Q: What surface of the target does this nanobody cover?

A: It covers a short strand and the neighbouring loops and helical turns of a peptidase inhibitor family I36 protein from Kibdelosporangium aridum. The structures and binding changes are all computed, not measured in a lab.

Q: The target sequence is: MAALGTAAVIFTGTAAAADADTAGRASGGVNPRTGGILADYNGRIIDLSQGWAGATVCMEQDDASVRCYDDVAEYRAAEKVSGLDSQPGTLDLSDCKDGYFCIWDNMGWVGYLHGWRAPGNKELADYGLRDRANGVANKRDKEGRLVDFRTFMRDPVLKVPAGHGDPDLGSRDDYPGGGHWRDKADKVELD

The starting nanobody is: QVQLVESGGGLVQAGGSLRLSCAASRRLDSFIFVAWFRQAPGKEREFVAKIRWRDGSTTYGDSVKGRFTISRDNAEYLVYLQMDSLKPEDTAVYYCAATHNFYKTLKEEDYEYWGQGTQVTVSS

Backbone model:
Amino acid sequence: MAALGTAAVIFTGTAAAADADTAGRASGGVNPRTGGILADYNGRIIDLSQGWAGATVCMEQDDASVRCYDDVAEYRAAEKVSGLDSQPGTLDLSDCKDGYFCIWDNMGWVGYLHGWRAPGNKELADYGLRDRANGVANKRDKEGRLVDFRTFMRDPVLKVPAGHGDPDLGSRDDYPGGGHWRDKADKVELD
Amino acid sequence: QVQLVESGGGLVQAGGSLRLSCAASRRLDSFIFVAWFRQAPGKEREFVAKIRWRDGSTTYGDSVKGRFTISRDNAEYLVYLQMDSLKPEDTAVYYCAATHNFYKTLKEEDYEYWGQGTQVTVSS
């Protein structure tokens, strides 16, 4: 029953149906149906909260748009990132550009990468990154914080001062209750 | 809580050598830099040497360059300070320190984690 109404919305044929929620929306904006962040990937707009559609790197741009890339090589070429400490084909700390706060979903600054430039609160679920942060780097000039949302408790906070980072949040055993910070963060706060 | 522990200090005659070791309760490869500082009586802590864990690159204070060597053991997660051609002026408490800081790494305030120190005394 409901599926029929959705198809009718689209004149859009089925190839466009995956894009129906994002049609006509600008990268960097919010999908009003999901709350997810919209990104430009391979000439189309995707909703990061719904998955990255094969992208592995997504970076906020100077104009507040978000651009995603298939892999690290494409990203480095497009954004002119020097990989002095990088191995070919593998993300690294140098892939977090100066002036950015970055999260990787795997330890050692690898896996999926997202970088933010602008201050403010970043709800990681909106980026498809809730409970996935494993590496962190703050190359901005102000403090950033990771926040874990807890029911019936004060939300734990991990401060990441300007110029600081950690390749493995699983080594941060200063999490309340004796755990660690791997795969915990729900929000990033950027001053 | 991170705890760093230095070892290898002692008394040595001028011209001699010592090797200091640093271990930590959190593996040292989780930090960006590991460094040695020293403090003579009545003086501020002074930068001696640092190593960036990921690539092994090193930097030395001017007063020790050419005489001291910082190194790491990737298998045991240890950092060493080899001190050669020791002088009475090298007499100090030597501290291991570790930081998550990428950029500011040459001053005491740039390091978040510290050991208790090990005494090195160089007699003339």

Numbering each chain sequentially, how do they meet?

A: The binder's CDR3 loop runs along target residues G163 to D166. CDR1 reaches the target's W109 and D173, and CDR2 arginines pair with its D85 and D92. Each candidate alters binder residues in the incumbent, the best design so far, and is compared with it.

Q: Could R26T with H100L weaken the interaction?

A: Yes, it likely weakens it greatly. In CDR1, R26 forms a salt bridge with target D173 and a hydrogen bond to the S171 backbone. In CDR3, H100 hydrogen-bonds to target G165 through both backbone and side chain. Threonine lacks the charge and leucine the polar ring, but the candidate has no reliable pose to show which matters.

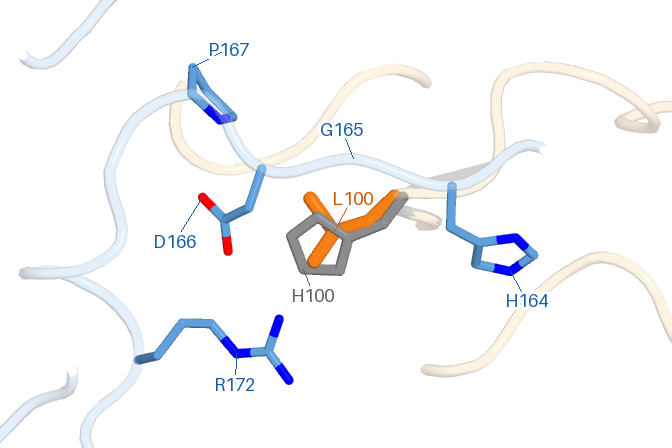
H100L is laid onto the earlier pose near target G165 and D166, with the old side chain gray, the new one orange and target residues blue. Dashes in these pictures mark polar contacts in a single prediction; the discussion ignores those that don't recur across predictions.

Q: Explain what R26T with I32L does to binding.

A: It is predicted to impair it. Besides removing the arginine, it reshapes CDR1's I32, which rests against target W109. The new placement is uncertain, and neither substitution can be blamed alone.

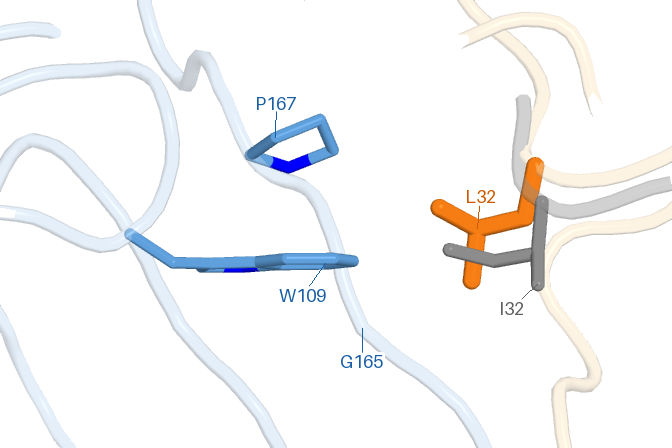
I32L is shown with target W109, G165 and P167.

Q: Would R26S with F102W make the binder better?

A: Probably not; it looks far worse. CDR3's F102 nestles among target L93, K139 and the G163 to G165 strand. Tryptophan may be too bulky there, though R26 also loses its charge and the new contacts are unresolved.

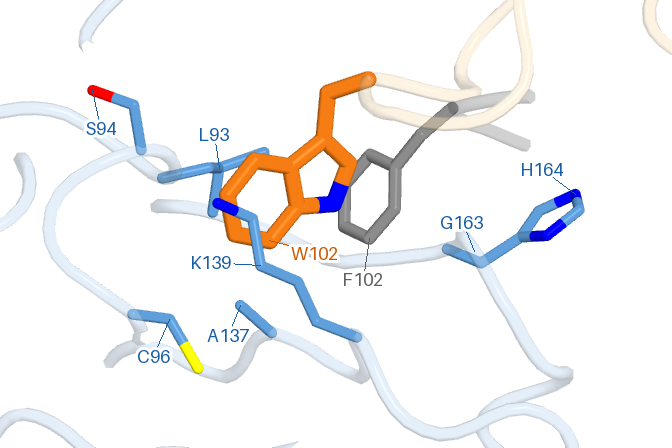
F102W is shown with target L93, K139 and H164.

Q: Does I32L with F102Y weaken binding?

A: Yes, predicted binding falls sharply. Leucine shifts a branch beside target W109, and tyrosine adds a hydroxyl to the ring beside target L93. Either could spoil a close fit, but no dependable pose emerges.

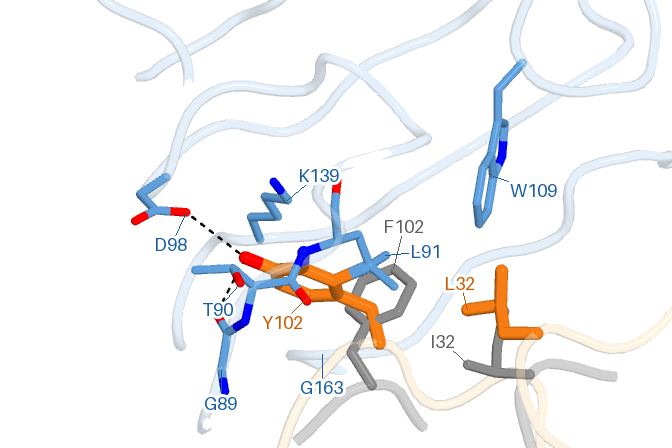
F102Y and I32L are shown with target W109, K139 and G163.

Q: Could R54Y with Y103D weaken the interaction?

A: Unlikely; it should strengthen it, and this candidate becomes the incumbent. In CDR2, R54 touches target W109 and forms a salt bridge with D92. Tyrosine gives up the bridge and lies against target L93 and W109, hydrophobic partners that suit a ring. In CDR3, D103 keeps Y103's contact with target G163 and adds a backbone hydrogen bond to it. Either change could supply the gain.

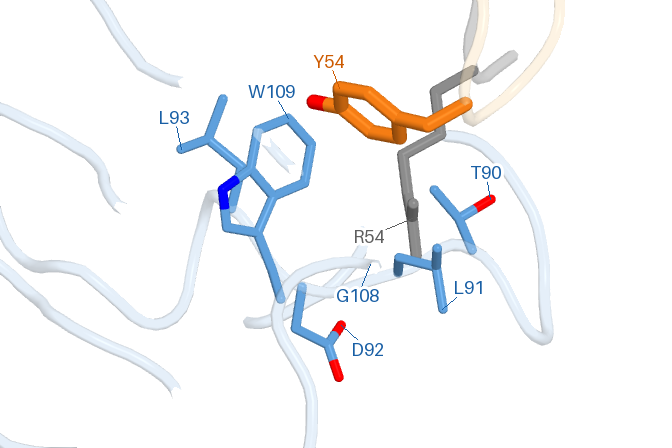
R54Y is shown with target D92, L93 and W109.

Q: Explain what I32Y does to binding.

A: It is expected to impair it severely. I32 fits against target W109 and G165, whereas the tyrosine version cannot be placed with confidence. The space probably suits a compact side chain better than a long ring.

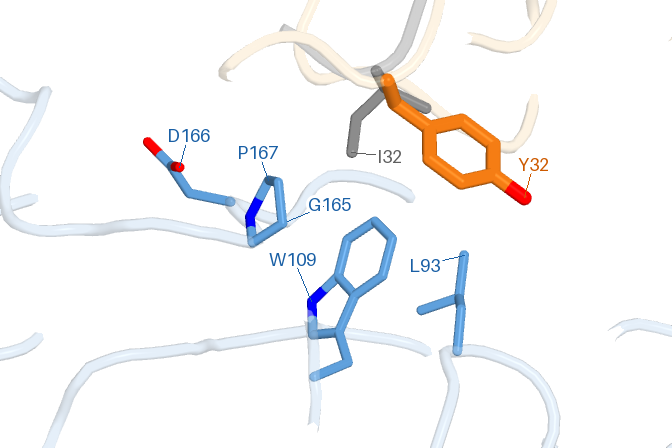
I32Y is shown with target L93, W109 and G165.

Q: Would H100Q with F102Y improve the binder?

A: Probably not; it looks much worse. H100 bonds to target G165 and touches R172, while F102 now also meets target A137 and N138. Glutamine may not reproduce histidine's geometry, and the hydroxyl may crowd its neighbours. The pose is too uncertain to tell.

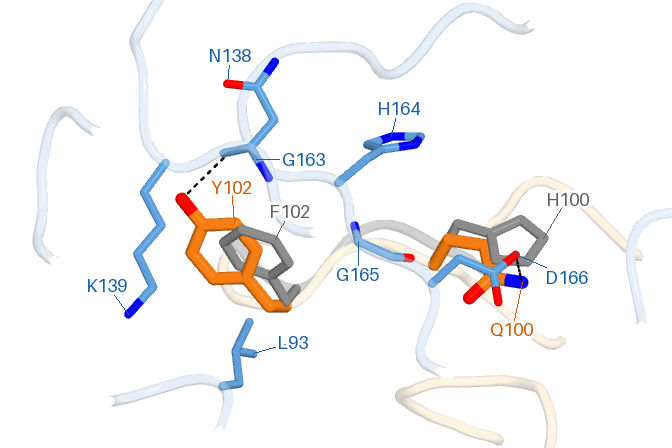
F102Y and H100Q are shown with target L93, K139 and G165.

Q: Does Y54N with F102D weaken binding?

A: Yes, heavily, according to the prediction. Both rings touch target L93, and Y54 also covers target W109. Small polar replacements plausibly forfeit that packing, and burying aspartate's charge would be costly. No convincing complex results.

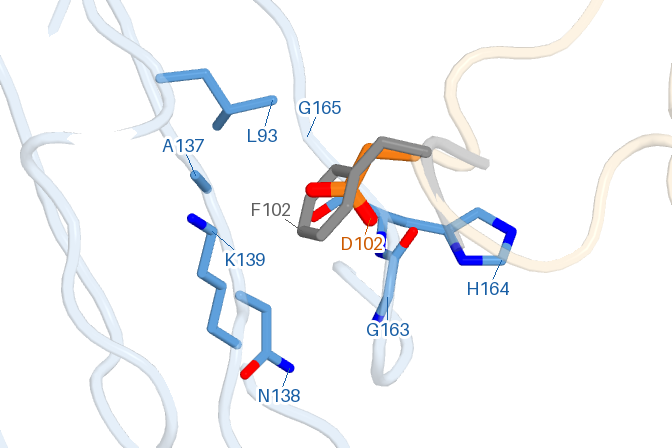
F102D is laid onto the earlier pose among target L93, A137 and K139.

Q: Could E112V weaken the interaction?

A: Yes, it likely weakens it a great deal. CDR3's E112 hydrogen-bonds to target H164, which valine's side chain cannot do. Without a trustworthy pose, a change in loop shape is another possible cause.

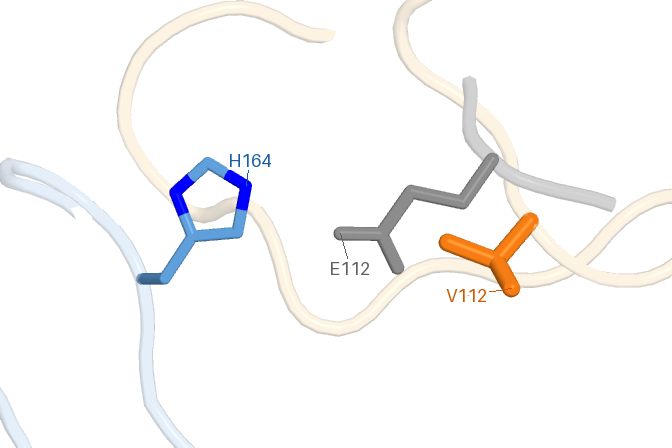
E112V is shown with target H164.

Q: Explain what F102Y does by itself.

A: It strongly impairs predicted binding and leaves the placement unsettled. The hydroxyl is the only difference, which suggests that the recess lined by target L93, A137 to K139 and G163 to G165 cannot accept the added length or polarity.

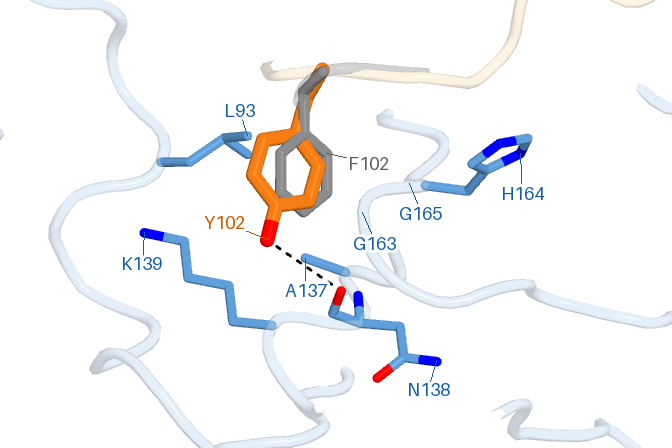
F102Y is shown with target L93, A137, N138 and K139.

Q: Would D103P make the binder better?

A: Probably not; it looks far worse. D103 pairs its backbone with that of target G163. Proline has no amide hydrogen and restricts the chain, so it may disrupt that pairing, although its own contacts cannot be established.

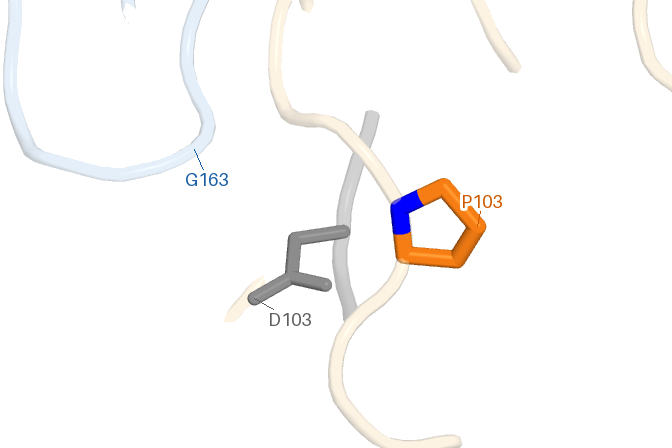
D103P is shown with target G163.

Q: Does D55N with L106T weaken binding?

A: No, it should strengthen it, and both substitutions join the incumbent. CDR2's D55 has no lasting contact, but N55 touches target D85 and hydrogen-bonds to its backbone. Removing a negative charge beside an aspartate may ease repulsion. Position 106 in CDR3 has no consistent target partner before or after, yet could contribute indirectly.

Elsewhere, R52 gains a salt bridge with target D92, and Y54 reaches target G108 and P167. H100 leaves target R172, and E112 loses its bond to target H164, so that bond alone may not explain the E112V result.

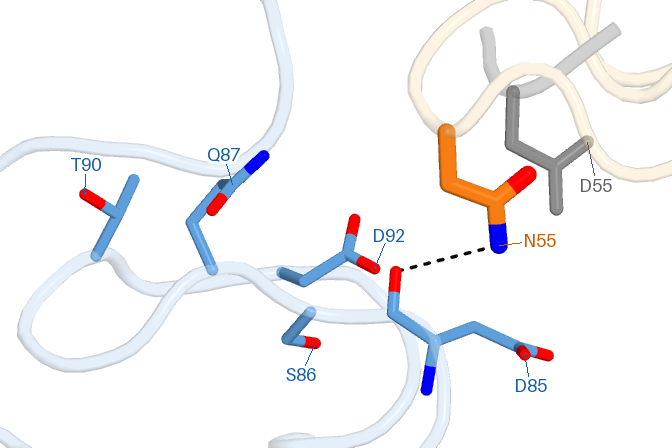
D55N is shown with target D85, S86 and D92.

Q: Could H100S with N101S weaken the interaction?

A: Yes, it likely weakens it drastically. H100 bonds to target G165 and touches D166, while N101 leans on target H164. Serines may be too short to maintain these contacts, though the prediction offers no firm arrangement and the two effects cannot be separated.

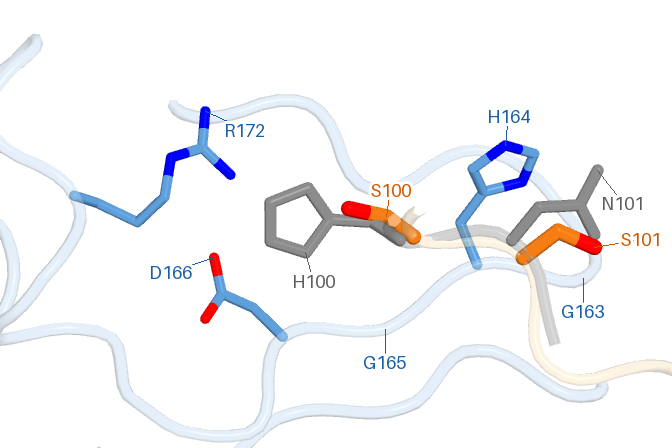
H100S and N101S are shown with target H164, G165 and D166.

Q: Explain what F102V does to binding.

A: It is predicted to enhance it, giving a new incumbent. Valine no longer reaches target A137 and N138 or touches G165, but keeps L93, K139, H164 and the backbone bond to G163. N101 trades packing for a hydrogen bond with target H164, and E112 regains its own. Meanwhile R26 loses its bond to target S171, and N55 its packing against target D85.

Valine is nonpolar and favors an extended backbone, so it may suit this strand pairing while avoiding the bulk of tyrosine or tryptophan and the charge of aspartate.

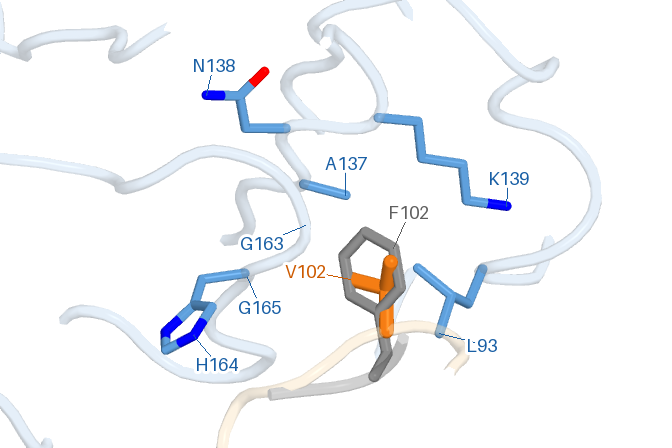
F102V is shown with target L93, K139, G163 and H164.

Q: Would Y54L with S57R make the binder better?

A: Probably not; it looks far worse, so the incumbent stays. Leucine touches target G108, W109 and P167, as tyrosine does. At CDR2 position 57, arginine replaces serine's hydrogen bond to target D85 with a salt bridge, while R52 loses contact with target L93. These modest shifts do not explain so large a drop.

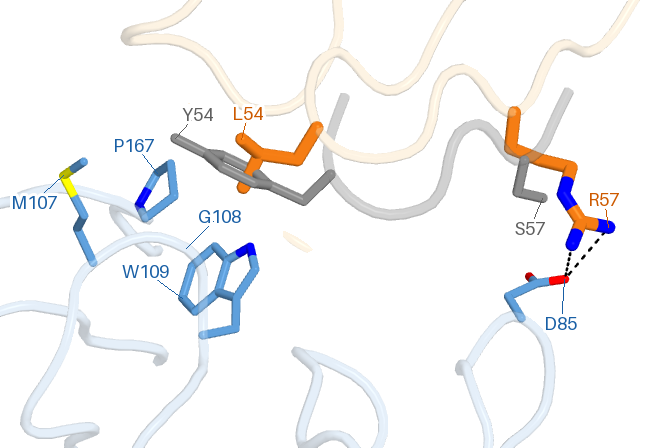
Y54L and S57R are shown with target D85, W109 and P167.

Q: Which design comes out best overall?

A: The one carrying R54Y, D55N, F102V, Y103D and L106T. Its predicted binding is far better than the starting design's, with moderate confidence in the interface.

Its sequence is: QVQLVESGGGLVQAGGSLRLSCAASRRLDSFIFVAWFRQAPGKEREFVAKIRWYNGSTTYGDSVKGRFTISRDNAEYLVYLQMDSLKPEDTAVYYCAATHNVDKTTKEEDYEYWGQGTQVTVSS

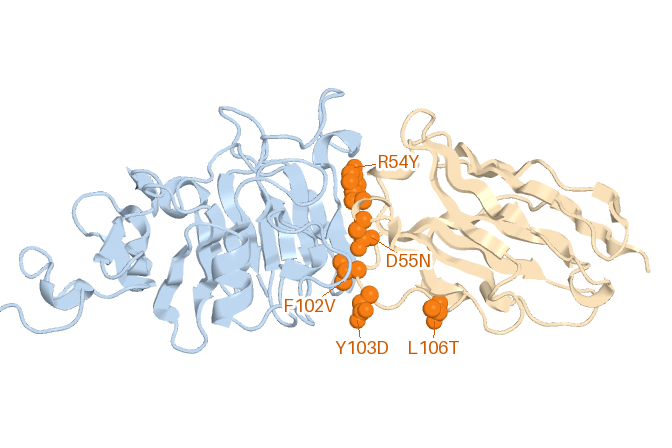
The final complex shows the target in pale blue and the binder in pale orange, with side chains that differ from the start as orange spheres.

Q: What does this target want from a binder?

A: The predictions favor a CDR3 that pairs its backbone with target G163 and G165. That goes with histidine at 100, a compact nonpolar residue such as valine at 102, and the polar N101 and E112 facing target H164. Around target W109 they favor isoleucine at 32 and tyrosine at 54. At the acidic loop, R52 pairs with target D92, while neutral N55 and S57 hydrogen-bond to target D85.

They argue against tyrosine at 32 or 102, proline at 103 and valine at 112. Replacing H100 or Y54, replacing R26 in the starting design, or putting arginine at 57 also looks risky, though that evidence comes only from paired substitutions.